User: The target is the ferritin-like metal-binding protein YciE from Paraburkholderia.

Target sequence: MTTHREELLRLLRDAHICGQGSARLLMVLLERHPGRGPCSATVENFLSRTLEHQDMLAGCVARIEENTLMQLPERSDPVELFSPEHSGTKDLSRELAHVRKCLSQEIELYSKIIATAEAGGFFETRFICEGIQSEKSSMVAWLRLHASHREPPGLH

Starting binder: MSKKKDKSRKFTRKMIRKILKAIRKIMAEEIDTDDEPDDDIIEKIIKKLKRKFSDSSPKIRDLFEKIIKVYFGV

All structures and binding outcomes here are predicted, not measured.

Does the binder mutation I16N improve binding?

Reply: No, it is predicted to bind worse. In the binder's first helix, I16 rests against target S48, whereas asparagine only grazes target S48 and L51. The polar side chain probably fills this space less well. The starting design remains the running best.

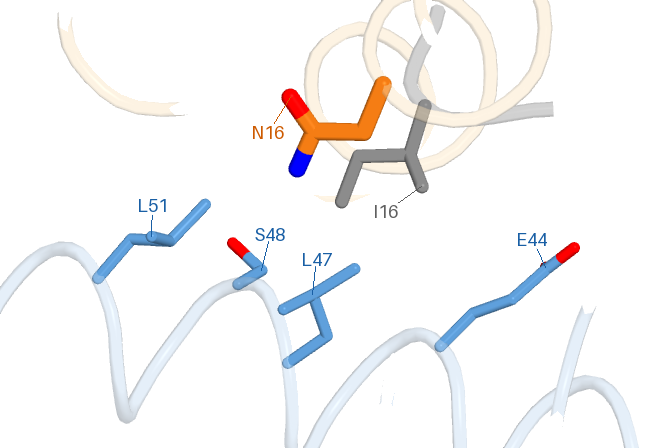
I16N beside target E44, L47, S48 and L51, with the old side chain gray, the new one orange and target residues blue. These views use one predicted model apiece and draw its polar contacts as dashes; the discussion ignores those that don't recur across predictions.

User: How would you describe the impact of K66I?

Reply: Strongly negative, by prediction. K66, in helix 3, lies against target D55 and forms a salt bridge with it. With isoleucine, the binder has no reliable placement. A branched hydrocarbon that cannot make polar bonds may suit this spot poorly.

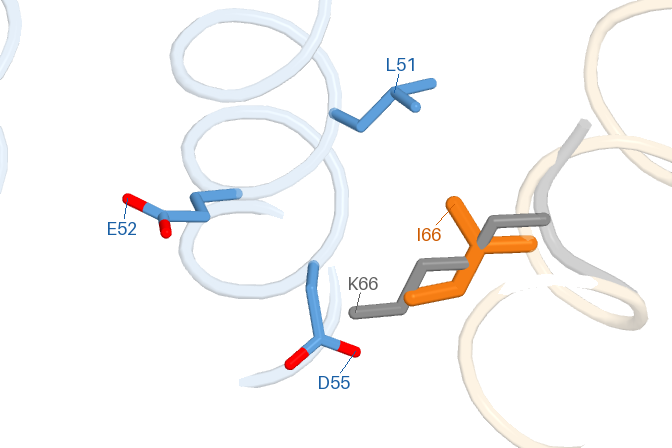
K66I with target L51, E52 and D55.

User: Is a candidate with R24L, I31L and I42L worth synthesizing for tighter binding?

Reply: No, it is expected to bind far worse. In helix 1, L24 meets target E31 as arginine did. Binder loop position 31 loses a faint contact with target F82, and position 42, in helix 2, has no stable contact either way. Binder I16 gains target L47, and binder R17 no longer sits near the like-charged target R36. These changes do not explain the loss, and no single mutation can be blamed.

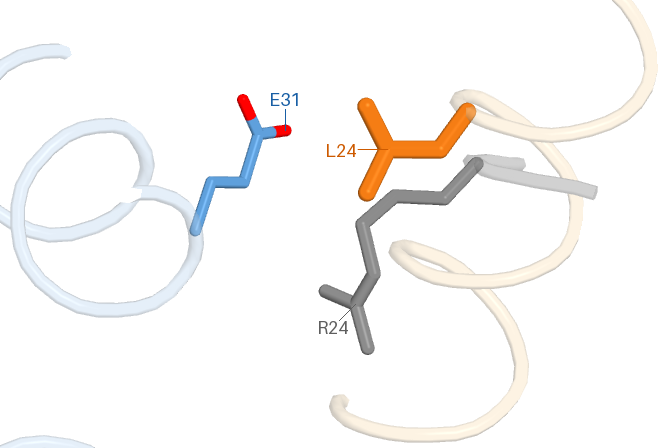
R24L with target E31.

User: What is the net effect of V70I?

Reply: A predicted gain in binding. In helix 3, V70 sits against target A23, R24 and M27. Isoleucine keeps all three and reaches target Q20, so its extra carbon seems to fill the site more fully. Elsewhere, binder I16 gains target L47, while binder D62 is no longer near the like-charged target D55 and binder K66 stops pressing against it. V70I joins the running best.

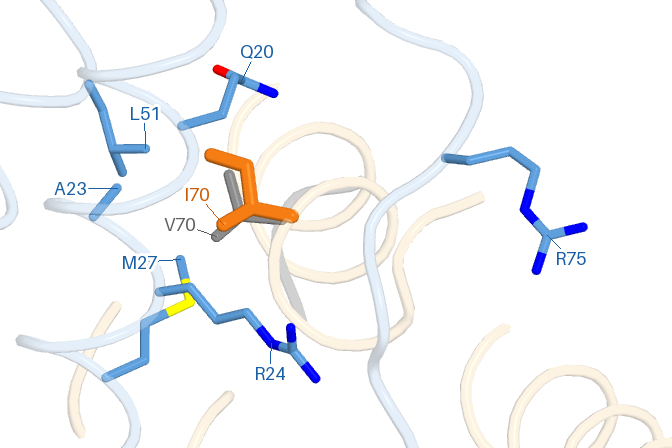
V70I with target Q20, A23, R24, M27, L51 and R75.

User: Is L20N better, worse or a tie?

Reply: Far worse in the prediction. L20, in helix 1, nestles against target M27 and L30, and asparagine leaves no convincing bound arrangement. An amide is probably a poor partner for these hydrophobic side chains.

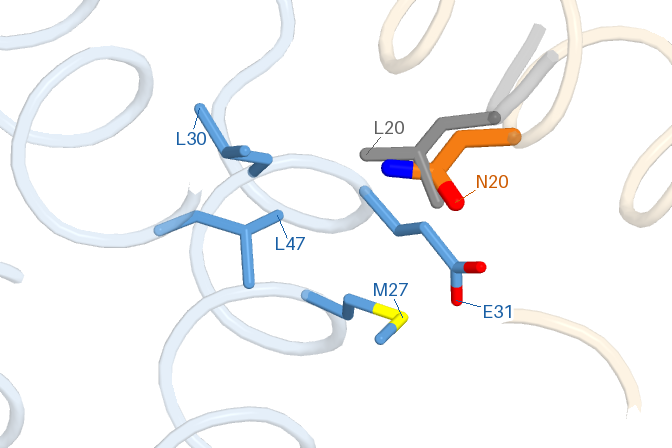
L20N with target M27, L30, E31 and L47.

User: Does T33G make the binder hold the target better?

Reply: No, predicted binding stays about the same. This loop position makes no lasting target contact as threonine or glycine, and the running best keeps T33.

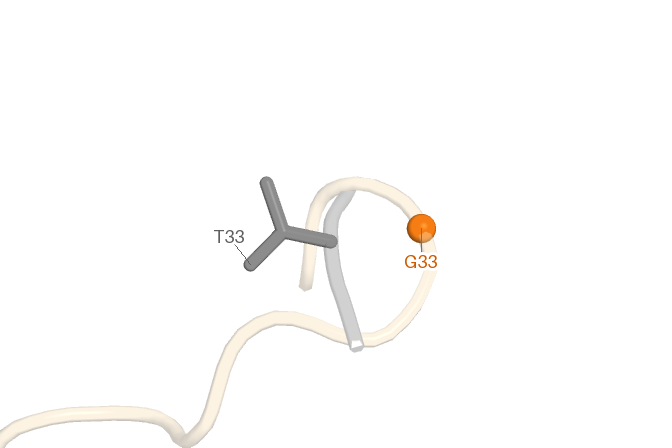
T33G, with the old binder overlaid on the new pose and no target residue near enough to draw.

User: What impact does F72Y have?

Reply: Most likely negligible, as modelled. F72, in helix 3, only brushes target P78, and tyrosine finds no steady partner for its added hydroxyl. Binder R17 also loses its proximity to target R36, without evident benefit. F72 stays.

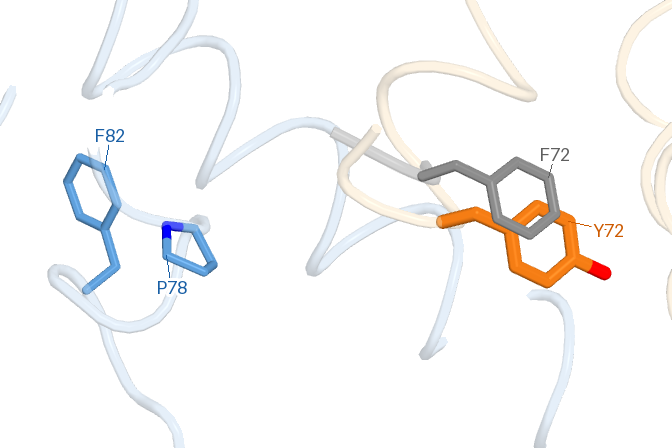
F72Y with target P78 and F82.

User: Is F72V worth making?

Reply: No, it is predicted to bind far worse. Valine trades the light touch on target P78 for equally light ones on R75 and D77, which hardly explains the drop. Since tyrosine is tolerated, a large aromatic ring may support the binder's own fold.

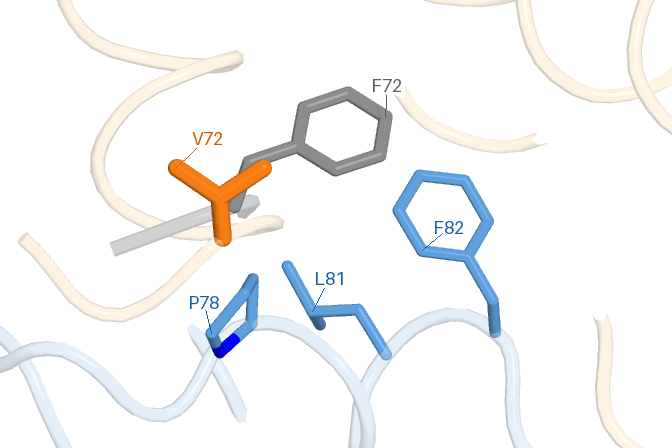
F72V with target P78, L81 and F82.

User: What is the net effect of adding R24F to the running best?

Reply: A gain in computed binding. Binder R24 lies against target E31 and P34, while phenylalanine lies against L30 and E31. The ring plausibly covers the hydrophobic target L30 well, taking over a contact that binder L20 gives up. R24F is carried forward with V70I.

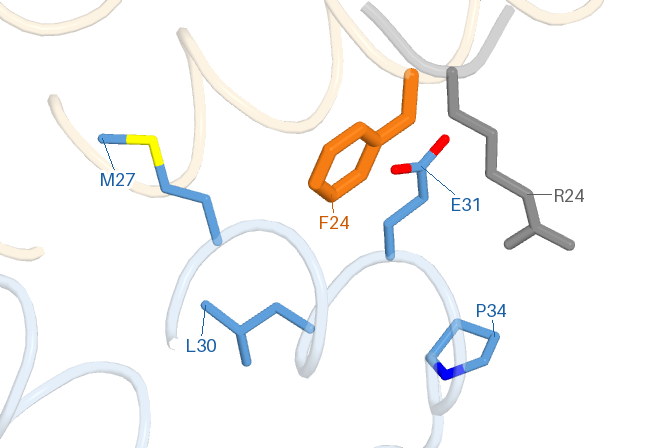
R24F with target M27, L30, E31 and P34.

User: Tag L20G as better, worse or a tie.

Reply: Worse, by a large predicted margin. Glycine removes the side chain that rests on target M27, and no dependable complex emerges. It probably leaves a gap and may also loosen helix 1.

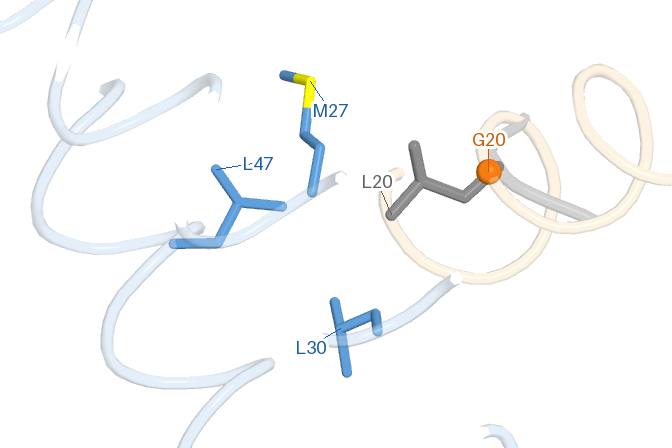
L20G overlaid on the earlier design's pose, with target M27, L30 and L47.

User: Does L20E improve binding?

Reply: No, predicted binding is far worse. Leucine's contact with target M27 again gives way to an uncertain placement. Burying a charge is costly, and together with asparagine and glycine, this suggests the position needs hydrophobic bulk.

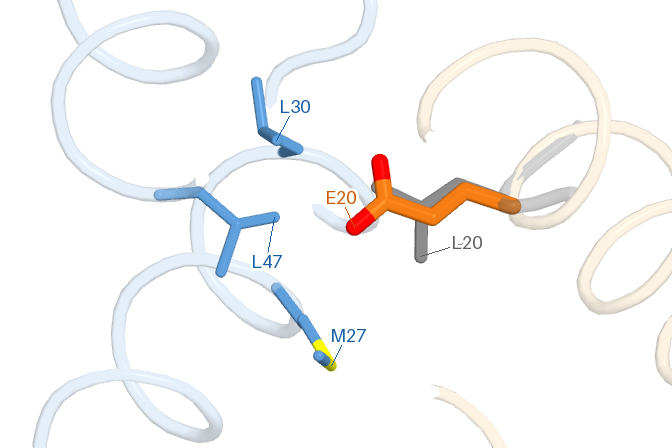
L20E overlaid on the earlier design's pose, with target M27, L30 and L47.

User: How would you describe the combined impact of R13H, F24M and I70Y?

Reply: Strongly negative in the prediction. In the running best, binder R13 in helix 1 meets target N45 and S48, binder F24 meets target L30 and E31, and binder I70 meets target Q20, A23, R24 and M27. The candidate cannot be placed with confidence. Tyrosine may be too large for the site at position 70, but the three effects cannot be separated.

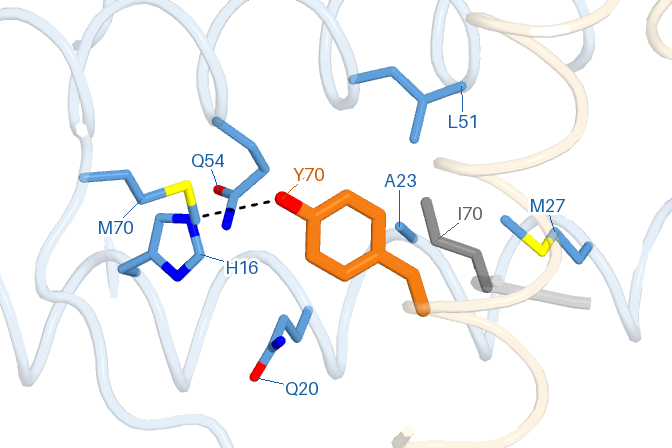
I70Y with target H16, Q20, A23, M27, L51, Q54 and M70.

User: Is R17H worth synthesizing for tighter binding?

Reply: Probably not, as modelled binding looks unchanged. R17, in helix 1, forms a salt bridge with target E44. Histidine stays against E44 and hydrogen-bonds to it, while binder R13 gains a hydrogen bond to target N45. The new polar contacts may offset the lost one. R17 is retained.

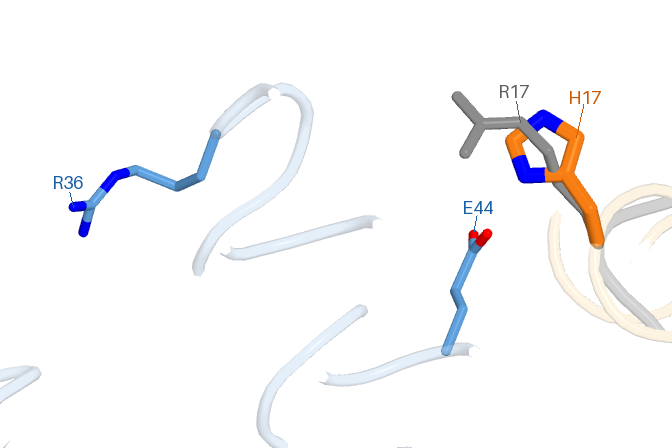
R17H with target R36 and E44.

User: What is the net effect of I31K, K66Q and G73Q together?

Reply: A net gain in predicted binding. Binder position 31 has no steady target contact before or after. Q66 gives up the salt bridge to target D55, but rests on target L51 and hydrogen-bonds to its backbone. In a binder loop, Q73 reaches target R24, where glycine made no lasting contact. Binder R9 and Y71 also gain packing against target R49 and E31, respectively.

No mutation can take sole credit, though the salt bridge is evidently dispensable in this combination. Unlike isoleucine at 66, glutamine can still make a polar bond. All three join the running best.

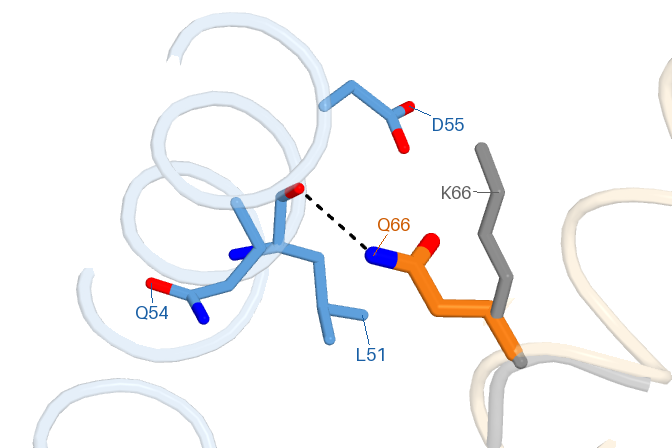
K66Q with target L51, Q54 and D55.

User: On this running best, is T33G better, worse or a tie?

Reply: A predicted tie. As before, neither loop residue engages the target consistently, so T33 stays.

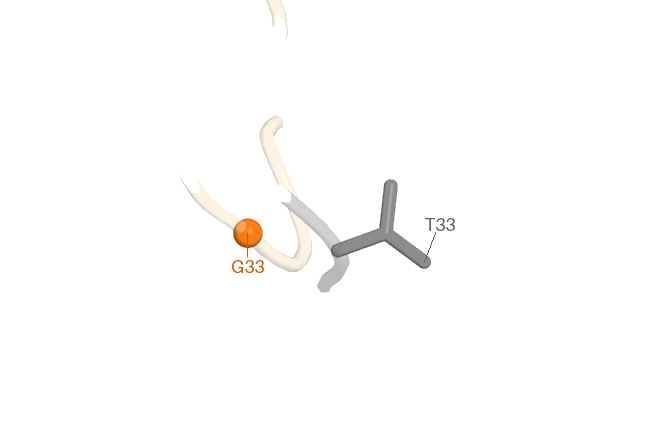
T33G, with no target residue near enough to draw.

User: Do R17F, L63E and Q73G together improve binding?

Reply: No, this candidate is expected to bind far worse. It replaces the arginine that bridges to target E44, the helix 3 leucine that skims target L51, and the glutamine that rests on target R24. No trustworthy pose results. Lost contacts or a new charge beside a hydrophobic residue could each contribute.

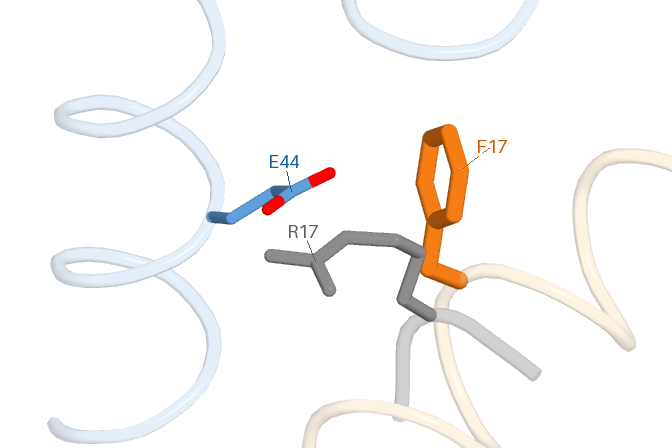
R17F overlaid on the earlier design's pose, with target E44.

User: How would you describe the impact of T12I?

Reply: Negligible, by prediction. Both side chains at this helix 1 position only graze target S48, so the added hydrophobic surface seems to go unused. The running best is unchanged.

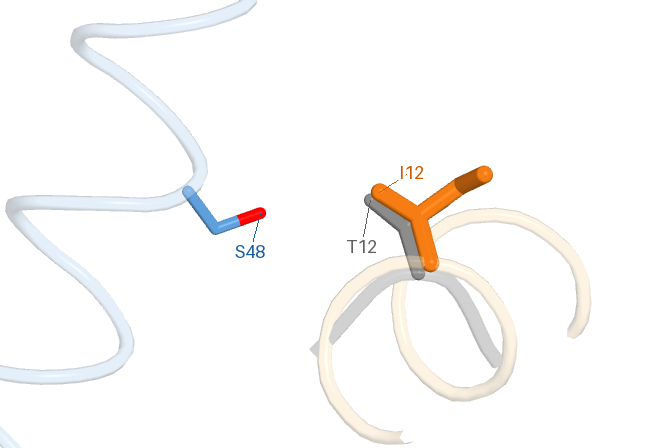
T12I with target S48.

User: Is R13K worth making for tighter binding?

Reply: Probably not, since computed binding is about the same. Arginine touches target N45 and S48 and hydrogen-bonds to N45. Lysine keeps only S48, which suggests the N45 bond adds little. R13 stays.

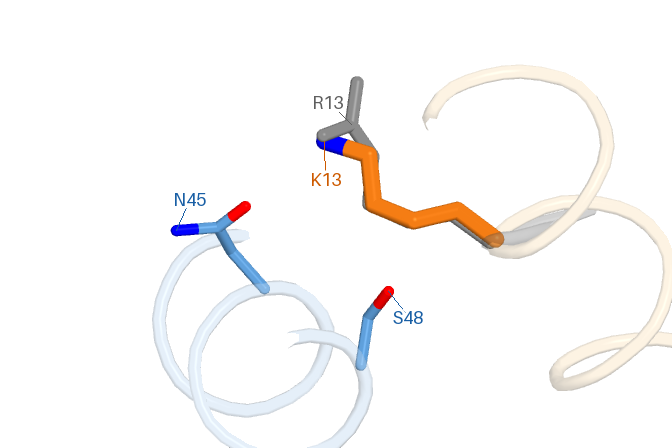
R13K with target N45 and S48.

User: Which design is best overall, and what does this target want from a binder?

Reply: The best carries R24F, I31K, K66Q, V70I and G73Q. It is predicted to bind far better than the start, with a confidently modelled interface.

Final binder: MSKKKDKSRKFTRKMIRKILKAIFKIMAEEKDTDDEPDDDIIEKIIKKLKRKFSDSSPKIRDLFEQIIKIYFQV

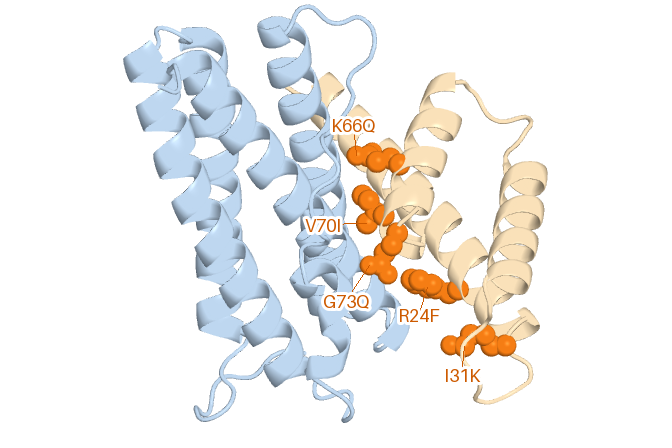
The final complex, with the target pale blue, the binder pale orange and side chains that differ from the start as orange spheres.

The predictions favor a hydrophobic face, built from binder helices 1 and 3, laid against the target's helices. Binder L20, I67, I70 and Y71 gather around target M27, while binder I16 covers target L47, S48 and L51. Two single mutations improve this face: isoleucine at 70, which extends to target Q20, and phenylalanine at 24, which reaches target L30.

Around it, they favor side chains able to make polar bonds. Binder R17 pairs with target E44, binder Y71 bonds to target E31, and binder Q66 bonds to the backbone of target L51. Histidine at 17 and lysine at 13 serve about as well as arginine. Q66 and Q73 are supported only as part of a group with K31.

The predictions argue against asparagine at binder position 16, polar residues or glycine at 20, isoleucine at 66, and valine in place of the aromatic ring at 72, even though that ring scarcely meets the target. The mutations tried at 12 and 33 offer no predicted gain.